# Minibinder design against ribosomal protein bL21

The target is large ribosomal subunit protein bL21 from Leptospirillum ferrooxidans.

Target sequence: MAGFAVVRTGGKMYRVTPGQILVVEKIEGEGEVLLQEVLMVSDETGTVFAQGEKSIGVSVRAKILSQERDQKIIVFKKKKRKNYRRKQGHRQSVSRIRIEEIIRGA

Starting binder sequence: NFGAPMSEENIELLRDLIESVVEILEGKSPKIIIIKVIQMAKFLLYKFSGKAVVDVIEEFIEKNKDKKGSKFYKILRLLYTVVIRLINQ

The two are predicted to dock like this:
Amino acid sequence: MAGFAVVRTGGKMYRVTPGQILVVEKIEGEGEVLLQEVLMVSDETGTVFAQGEKSIGVSVRAKILSQERDQKIIVFKKKKRKNYRRKQGHRQSVSRIRIEEIIRGA
Amino acid sequence: NFGAPMSEENIELLRDLIESVVEILEGKSPKIIIIKVIQMAKFLLYKFSGKAVVDVIEEFIEKNKDKKGSKFYKILRLLYTVVIRLINQ
Repeated sequence: MAGFAVVRTGGKMYRVTPGQILVVEKIEGEGEVLLQEVLMVSDETGTVFAQGEKSIGVSVRAKILSQERDQKIIVFKKKKRKNYRRKQGHRQSVSRIRIEEIIRGA
Repeated sequence: NFGAPMSEENIELLRDLIESVVEILEGKSPKIIIIKVIQMAKFLLYKFSGKAVVDVIEEFIEKNKDKKGSKFYKILRLLYTVVIRLINQ
């Protein structure tokens, strides 16, 4: 089944395909999770885009593989000065997930 | 928010989306291509800044200008036309 979906979780958007492993903003829980904010899906049966905030009747089933803390690395560009008042080394809580299935008709 | 810069992650997603959808549309009939390009243009302008959408499409058009006969390029040009029309309405 060739195709992909775009999901939004934790305020970020991700392009996902079945079988893919990716790191996302922390999702609470363990085991399987259903990602319901699906913005679009495209495969051989068709391409569907969300309009506004409405669901397009597509969900993504995923499995949480681990709950992790990722270290945020602040990289200073050699060519430009940057003034940030943010704390360095602030860790982001993330979840490593595997995409199991893109479900139409949810 | 019109004034907020898009994150680099969102720009990469936009590139991936445009490339992936245009590649899929290469296999479709002209009628389906037109319908989906209009839908795609509206979606992109709703989810991303108009400037970012135009910039990425122009980047793809320039990258592929040696292949103006390709269906990929023709779909890019159609998408560009529709995006510009929607911005200027």

All structures and binding outcomes described here are computed predictions, not measurements.

## 1. Candidate I24L

Relative to the incumbent (the best design so far, here the starting binder), I24L probably binds about the same. In binder helix 1, I24 rests against target F4 and S42, whereas leucine keeps S42 and trades F4 for M1. Either hydrophobic shape appears acceptable, and I24 stays.

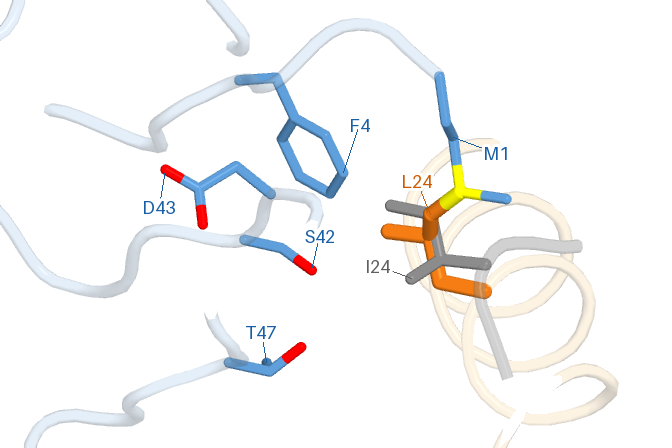
I24L near target M1, F4 and S42, with the old side chain gray, the new one orange and target residues blue. Here and below, any dashes link polar atoms that lie close in one sampled model; the text follows the consensus of the predictions, so the two can differ.

## 2. Candidate L13V+I24S+Y46T

In the L13V+I24S+Y46T variant, predicted binding is about as strong as in the incumbent. The mutations shrink side chains that meet target M13 (from binder L13), F4 and S42 (from I24), and G52 (from Y46, in helix 2). The candidate cannot be placed reliably, so contacts do not explain this tolerance. It is not retained.

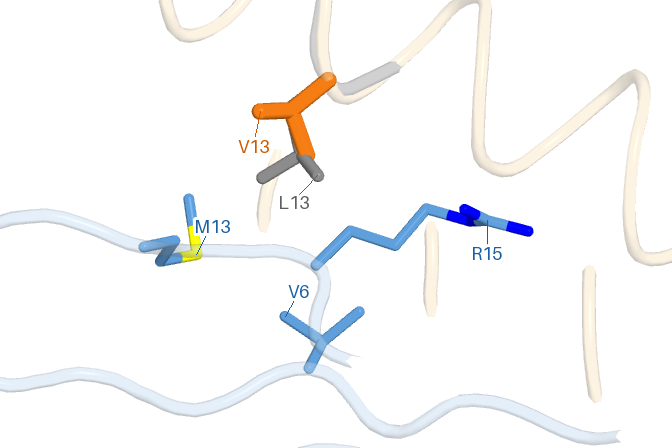
L13V, overlaid on the earlier design's pose, near target V6, M13 and R15.

## 3. Candidate V21Q+M40F

Given V21Q+M40F, the model would expect essentially unaltered binding. Binder V21, in helix 1, only grazes target F4, M40 and F49, while the binder's own M40, in helix 2, lies against target F49. The candidate's placement is uncertain, leaving the separate effects of the polar and aromatic replacements unknown. The incumbent stands.

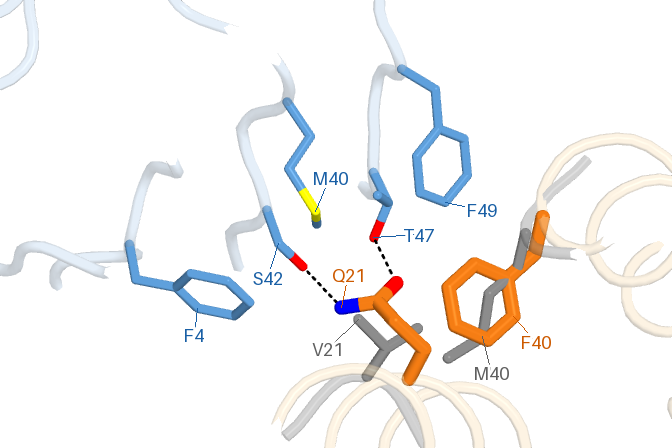
V21Q+M40F near target F4, M40 and F49.

## 4. Candidate L17F+F43G

Carrying L17F+F43G, the binder forms a weaker predicted interaction than the incumbent does. Binder L17, in helix 1, sits on target F4, V6 and M40, and binder F43, in helix 2, covers target L39, M40 and F49. No dependable pose emerges, but phenylalanine may crowd the first site, while glycine removes a ring and tends to destabilize helices. Both mutations are discarded.

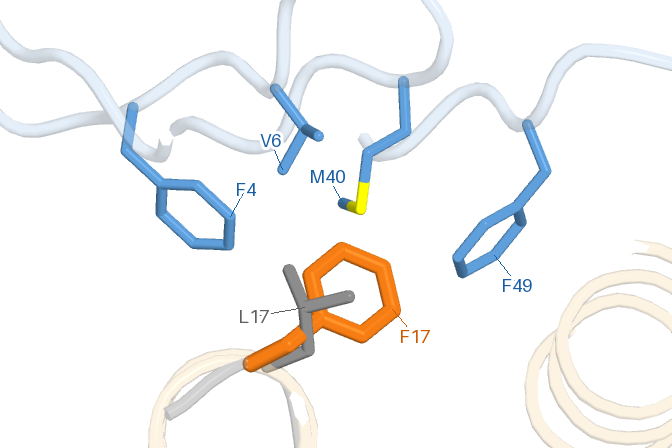
L17F, overlaid on the earlier design's pose, near target F4, V6 and M40.

## 5. Candidate L13F+L17E

With L13F+L17E, the binder likely ranks below the incumbent. The original leucines meet a hydrophobic surface formed by target M13, F4, V6 and M40. Burying glutamate there would plausibly be costly, although the new pose is unresolved and the larger ring at binder position 13 may contribute. The leucines remain.

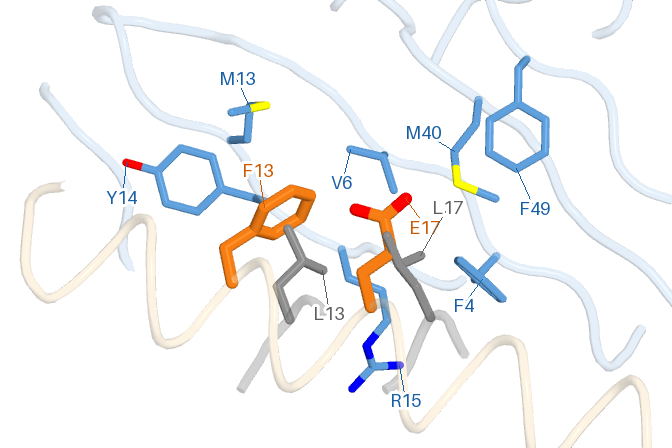
L13F+L17E near target F4, V6, M13 and M40.

## 6. Candidate D16E+S20D

D16E+S20D, compared with the incumbent, is predicted to enhance affinity. In helix 1, binder D16 hardly reaches target R15, but the longer glutamate lies against it. Binder D20 keeps the serine's contact with target F4 and replaces its hydrogen bond to R15 with a salt bridge. Closer engagement of this positively charged arginine may explain the gain, though neither mutation is isolated. This candidate becomes the incumbent.

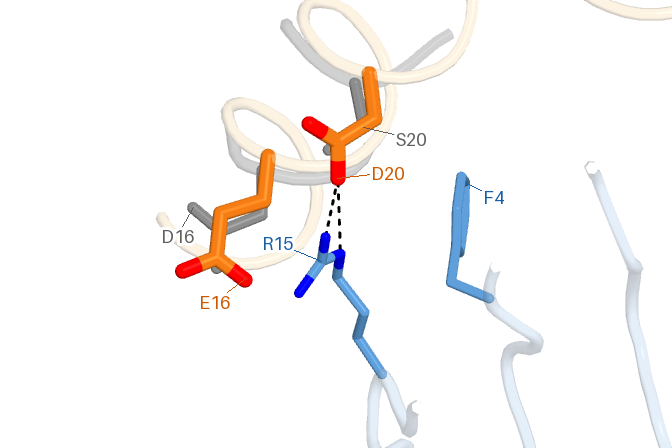
D16E+S20D beside target F4 and R15.

## 7. Candidate V21A+F43W+Y46F

Relative to the incumbent, V21A+F43W+Y46F probably binds far worse. In the incumbent, binder V21 touches target F4, and binder Y46 contacts target G52 and hydrogen-bonds to E53. Alanine shortens the reach, phenylalanine lacks the tyrosine hydroxyl, and tryptophan may fit poorly where binder F43 covers target L39, M40 and F49. Without a reliable pose, these remain conjectures. The candidate is dropped.

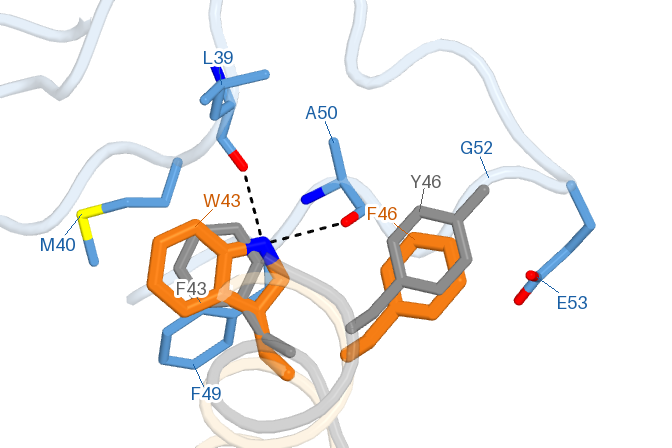
F43W and Y46F near target L39, M40, F49, G52 and E53.

## 8. Candidate L17Y+D20E+K36M

In the L17Y+D20E+K36M variant, modelled binding is much weaker than in the incumbent. Tyrosine brings bulk to the hydrophobic site of binder L17, and glutamate lengthens the acid paired with target R15. Methionine cannot reproduce the side-chain hydrogen bond that a lysine can offer, and binder K36, in helix 2, bonds to the backbone of target T47. The pose is uncertain and the cause cannot be assigned. None is kept.

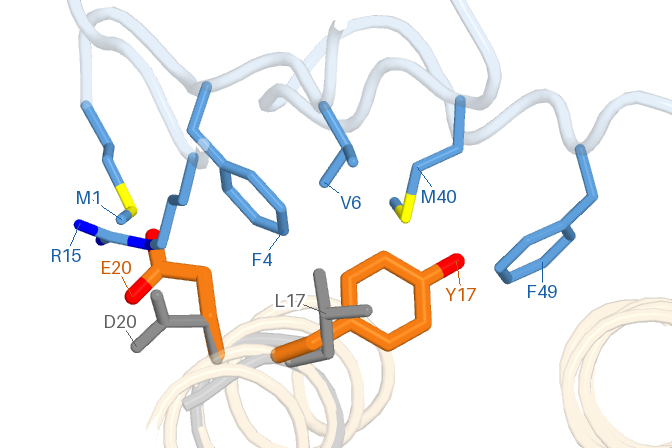
L17Y and D20E, overlaid on the earlier design's pose, near target F4, V6, R15 and M40.

## 9. Candidate K47Y

Given K47Y, the model would expect greatly improved binding. Binder K47, in helix 2, touches target L39 but holds a positive charge close to target R8. Tyrosine keeps L39, adds target M13 and hydrogen-bonds to the backbone of target G52. Relief of repulsion, broader packing and the new bond probably outweigh a lost contact between binder V21 and target F4. K47Y is carried forward.

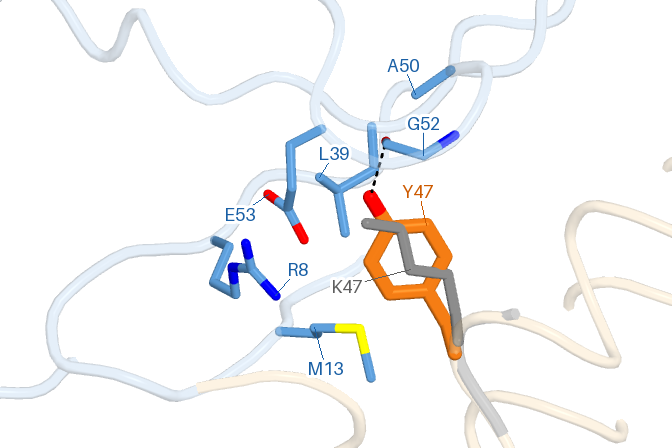
K47Y among target R8, M13, L39 and G52.

## 10. Candidate I24V+M40F

Carrying I24V+M40F, the binder forms a stronger predicted interaction than the incumbent does. Binder I24 contacts target M1, S42 and D43, whereas valine retains only M1, and binder K28 loses its hydrogen bond to the backbone of target E44. Binder F40, like the methionine, rests on target F49. Ring-to-ring packing might help, but the contacts do not clearly explain the gain, and M40F brought none alongside V21Q. Both mutations join the incumbent.

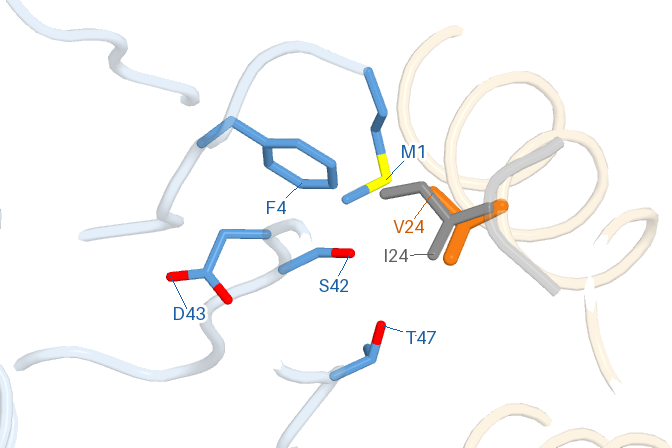
I24V near target M1, S42 and D43.

## 11. Candidate D20V+K36S

With D20V+K36S, the binder likely ranks alongside the incumbent. Valine keeps target F4 but forfeits the salt bridge to R15. Serine gives up the backbone bond to target T47 and only brushes F49, which binder V21 no longer contacts. These polar links therefore seem dispensable in this combination. The incumbent is unchanged.

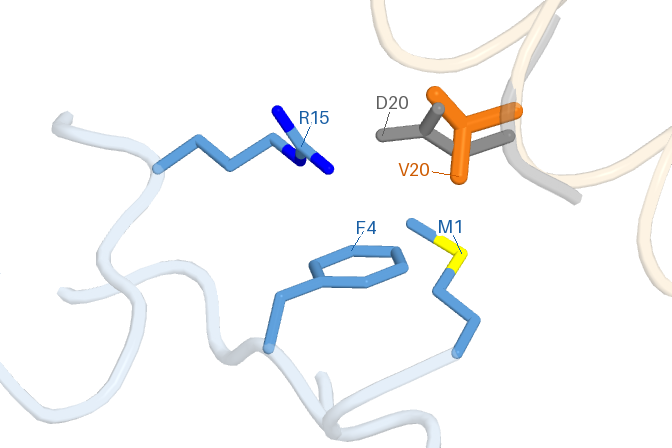
D20V beside target F4 and R15.

## 12. Candidate L13E+Y46K+Y47M

L13E+Y46K+Y47M, compared with the incumbent, is predicted to reduce affinity sharply. Binder E13 exchanges packing on target M13 and R15 for a salt bridge to R15. Binder K46 scarcely touches target G52 and loses the bond to E53, while binder M47 keeps target M13 and L39 but not the G52 backbone bond. Binder L17 and V21 lose target V6 and F49, respectively. The salt bridge and new contacts from binder F2 and P5 apparently cannot compensate, and the candidate is discarded.

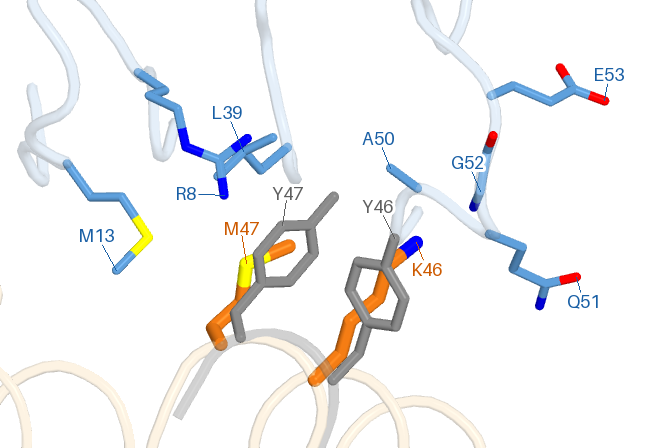
Y46K and Y47M near target M13, L39, G52 and E53.

## 13. Candidate L17F

Relative to the incumbent, L17F probably binds far worse. Leucine spans target F4, V6 and M40, but phenylalanine keeps only V6 and shifts toward M13. Binder V21 gains target M40, while binder L13 loses target R15 and binder Y46 loses its bond to target E53. This isolated mutation suggests that a ring here disturbs the wider interface, consistent with candidates 4 and 8. L17 stays.

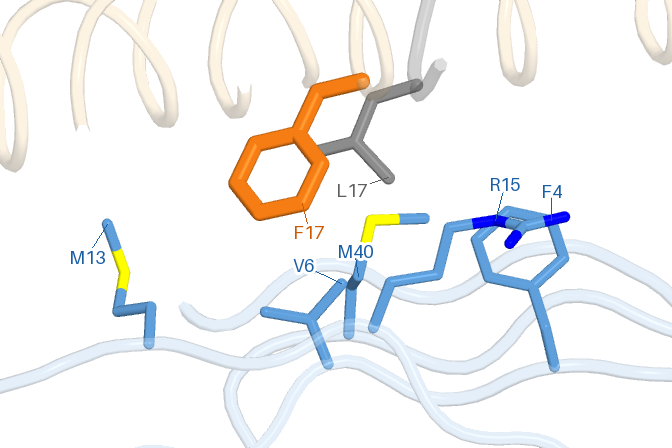
L17F among target F4, V6, M13 and M40.

## 14. Candidate D20V+F43V

In the D20V+F43V variant, predicted binding is much weaker than in the incumbent. Binder V43 touches target F49 and A50 but abandons L39 and M40. Binder V20 again loses the salt bridge to target R15, which binder E16 takes up as other contacts shift. Because D20V is tolerated in candidate 11, the missing ring at position 43 is the likelier cause. Neither mutation is retained.

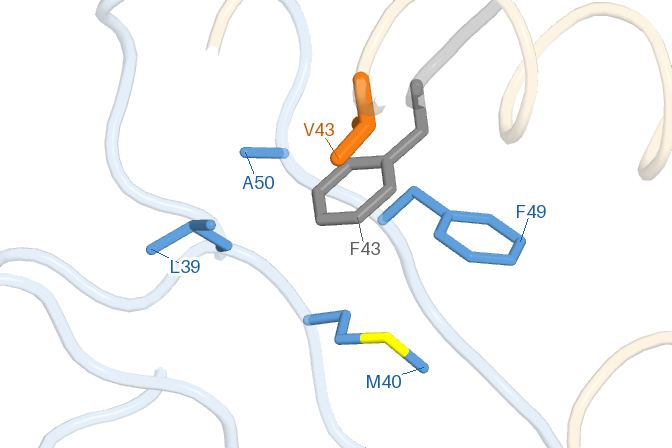
F43V near target L39, M40, F49 and A50.

## 15. Candidate K28L

Given K28L, the model would expect essentially unaltered binding. This binder loop position now makes no persistent target contact as either lysine or leucine, so added hydrophobicity presumably finds no partner. K28 remains.

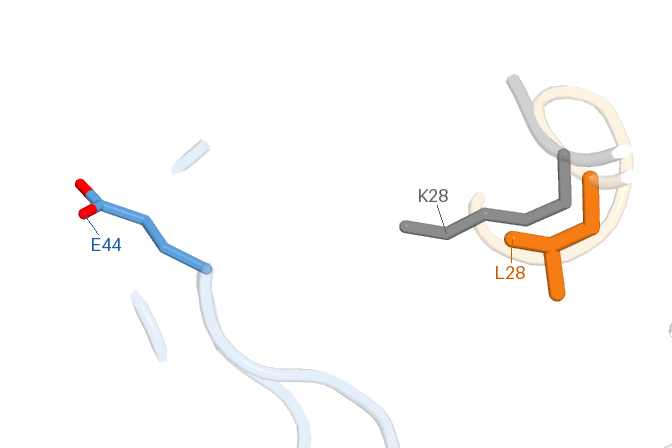
K28L with target E44.

## 16. Candidate V22A+K42R+V53T

Carrying V22A+K42R+V53T, the binder forms a stronger predicted interaction than the incumbent does. Binder positions 22 (helix 1) and 53 (helix 3) have no lasting target contact before or after. In helix 2, R42 just grazes target Q51, where lysine had no steady partner. These contacts do not account for the gain, which may be indirect. All three mutations are kept.

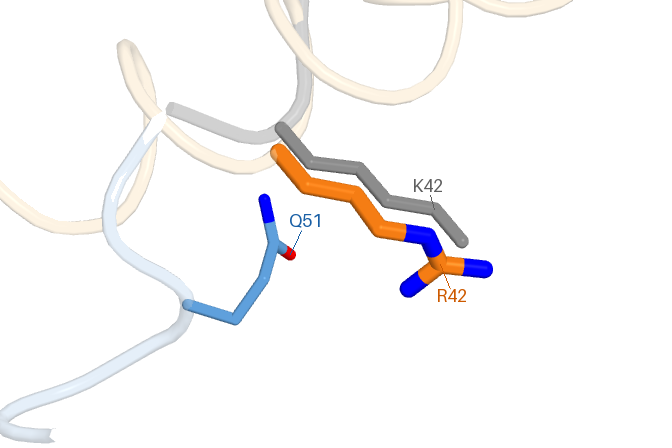
K42R beside target Q51.

## Final design and target preferences

Candidate 16 is the best overall, with a confidently modelled interface and far stronger predicted binding than the starting binder. It carries D16E+S20D+V22A+I24V+M40F+K42R+K47Y+V53T.

Final binder sequence: NFGAPMSEENIELLRELIEDVAEVLEGKSPKIIIIKVIQFARFLLYYFSGKATVDVIEEFIEKNKDKKGSKFYKILRLLYTVVIRLINQ

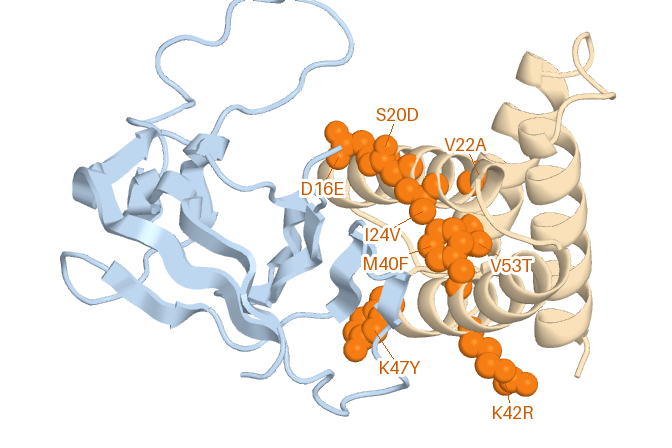
The final complex, with the target pale blue, the binder pale orange and side chains that differ from the start as orange spheres.

The predictions favor hydrophobic cover of the target's strands by binder helices 1 and 2. Leucine at binder position 17 suits target F4, V6 and M40, and phenylalanine at 43 suits target L39, M40 and F49. Binder L13 and F48 add packing on target M13, while binder V21, Q39 and F40 surround target F49.

At binder position 47, they favor tyrosine, which combines packing with a hydrogen bond to the target G52 backbone and avoids positive charge near target R8. Binder Y46 adds a bond to target E53, though its own contribution is not isolated. Acidic residues at binder positions 16 and 20 suit target R15, but the salt bridge from position 20 appears replaceable, and positions 24, 28 and 36 seem tolerant.

The predictions argue against a ring at binder position 17. Less directly, since these mutations occur only in combination, they also discourage charge at 17, smaller or bulkier replacements for F43, and removing both tyrosines at 46 and 47.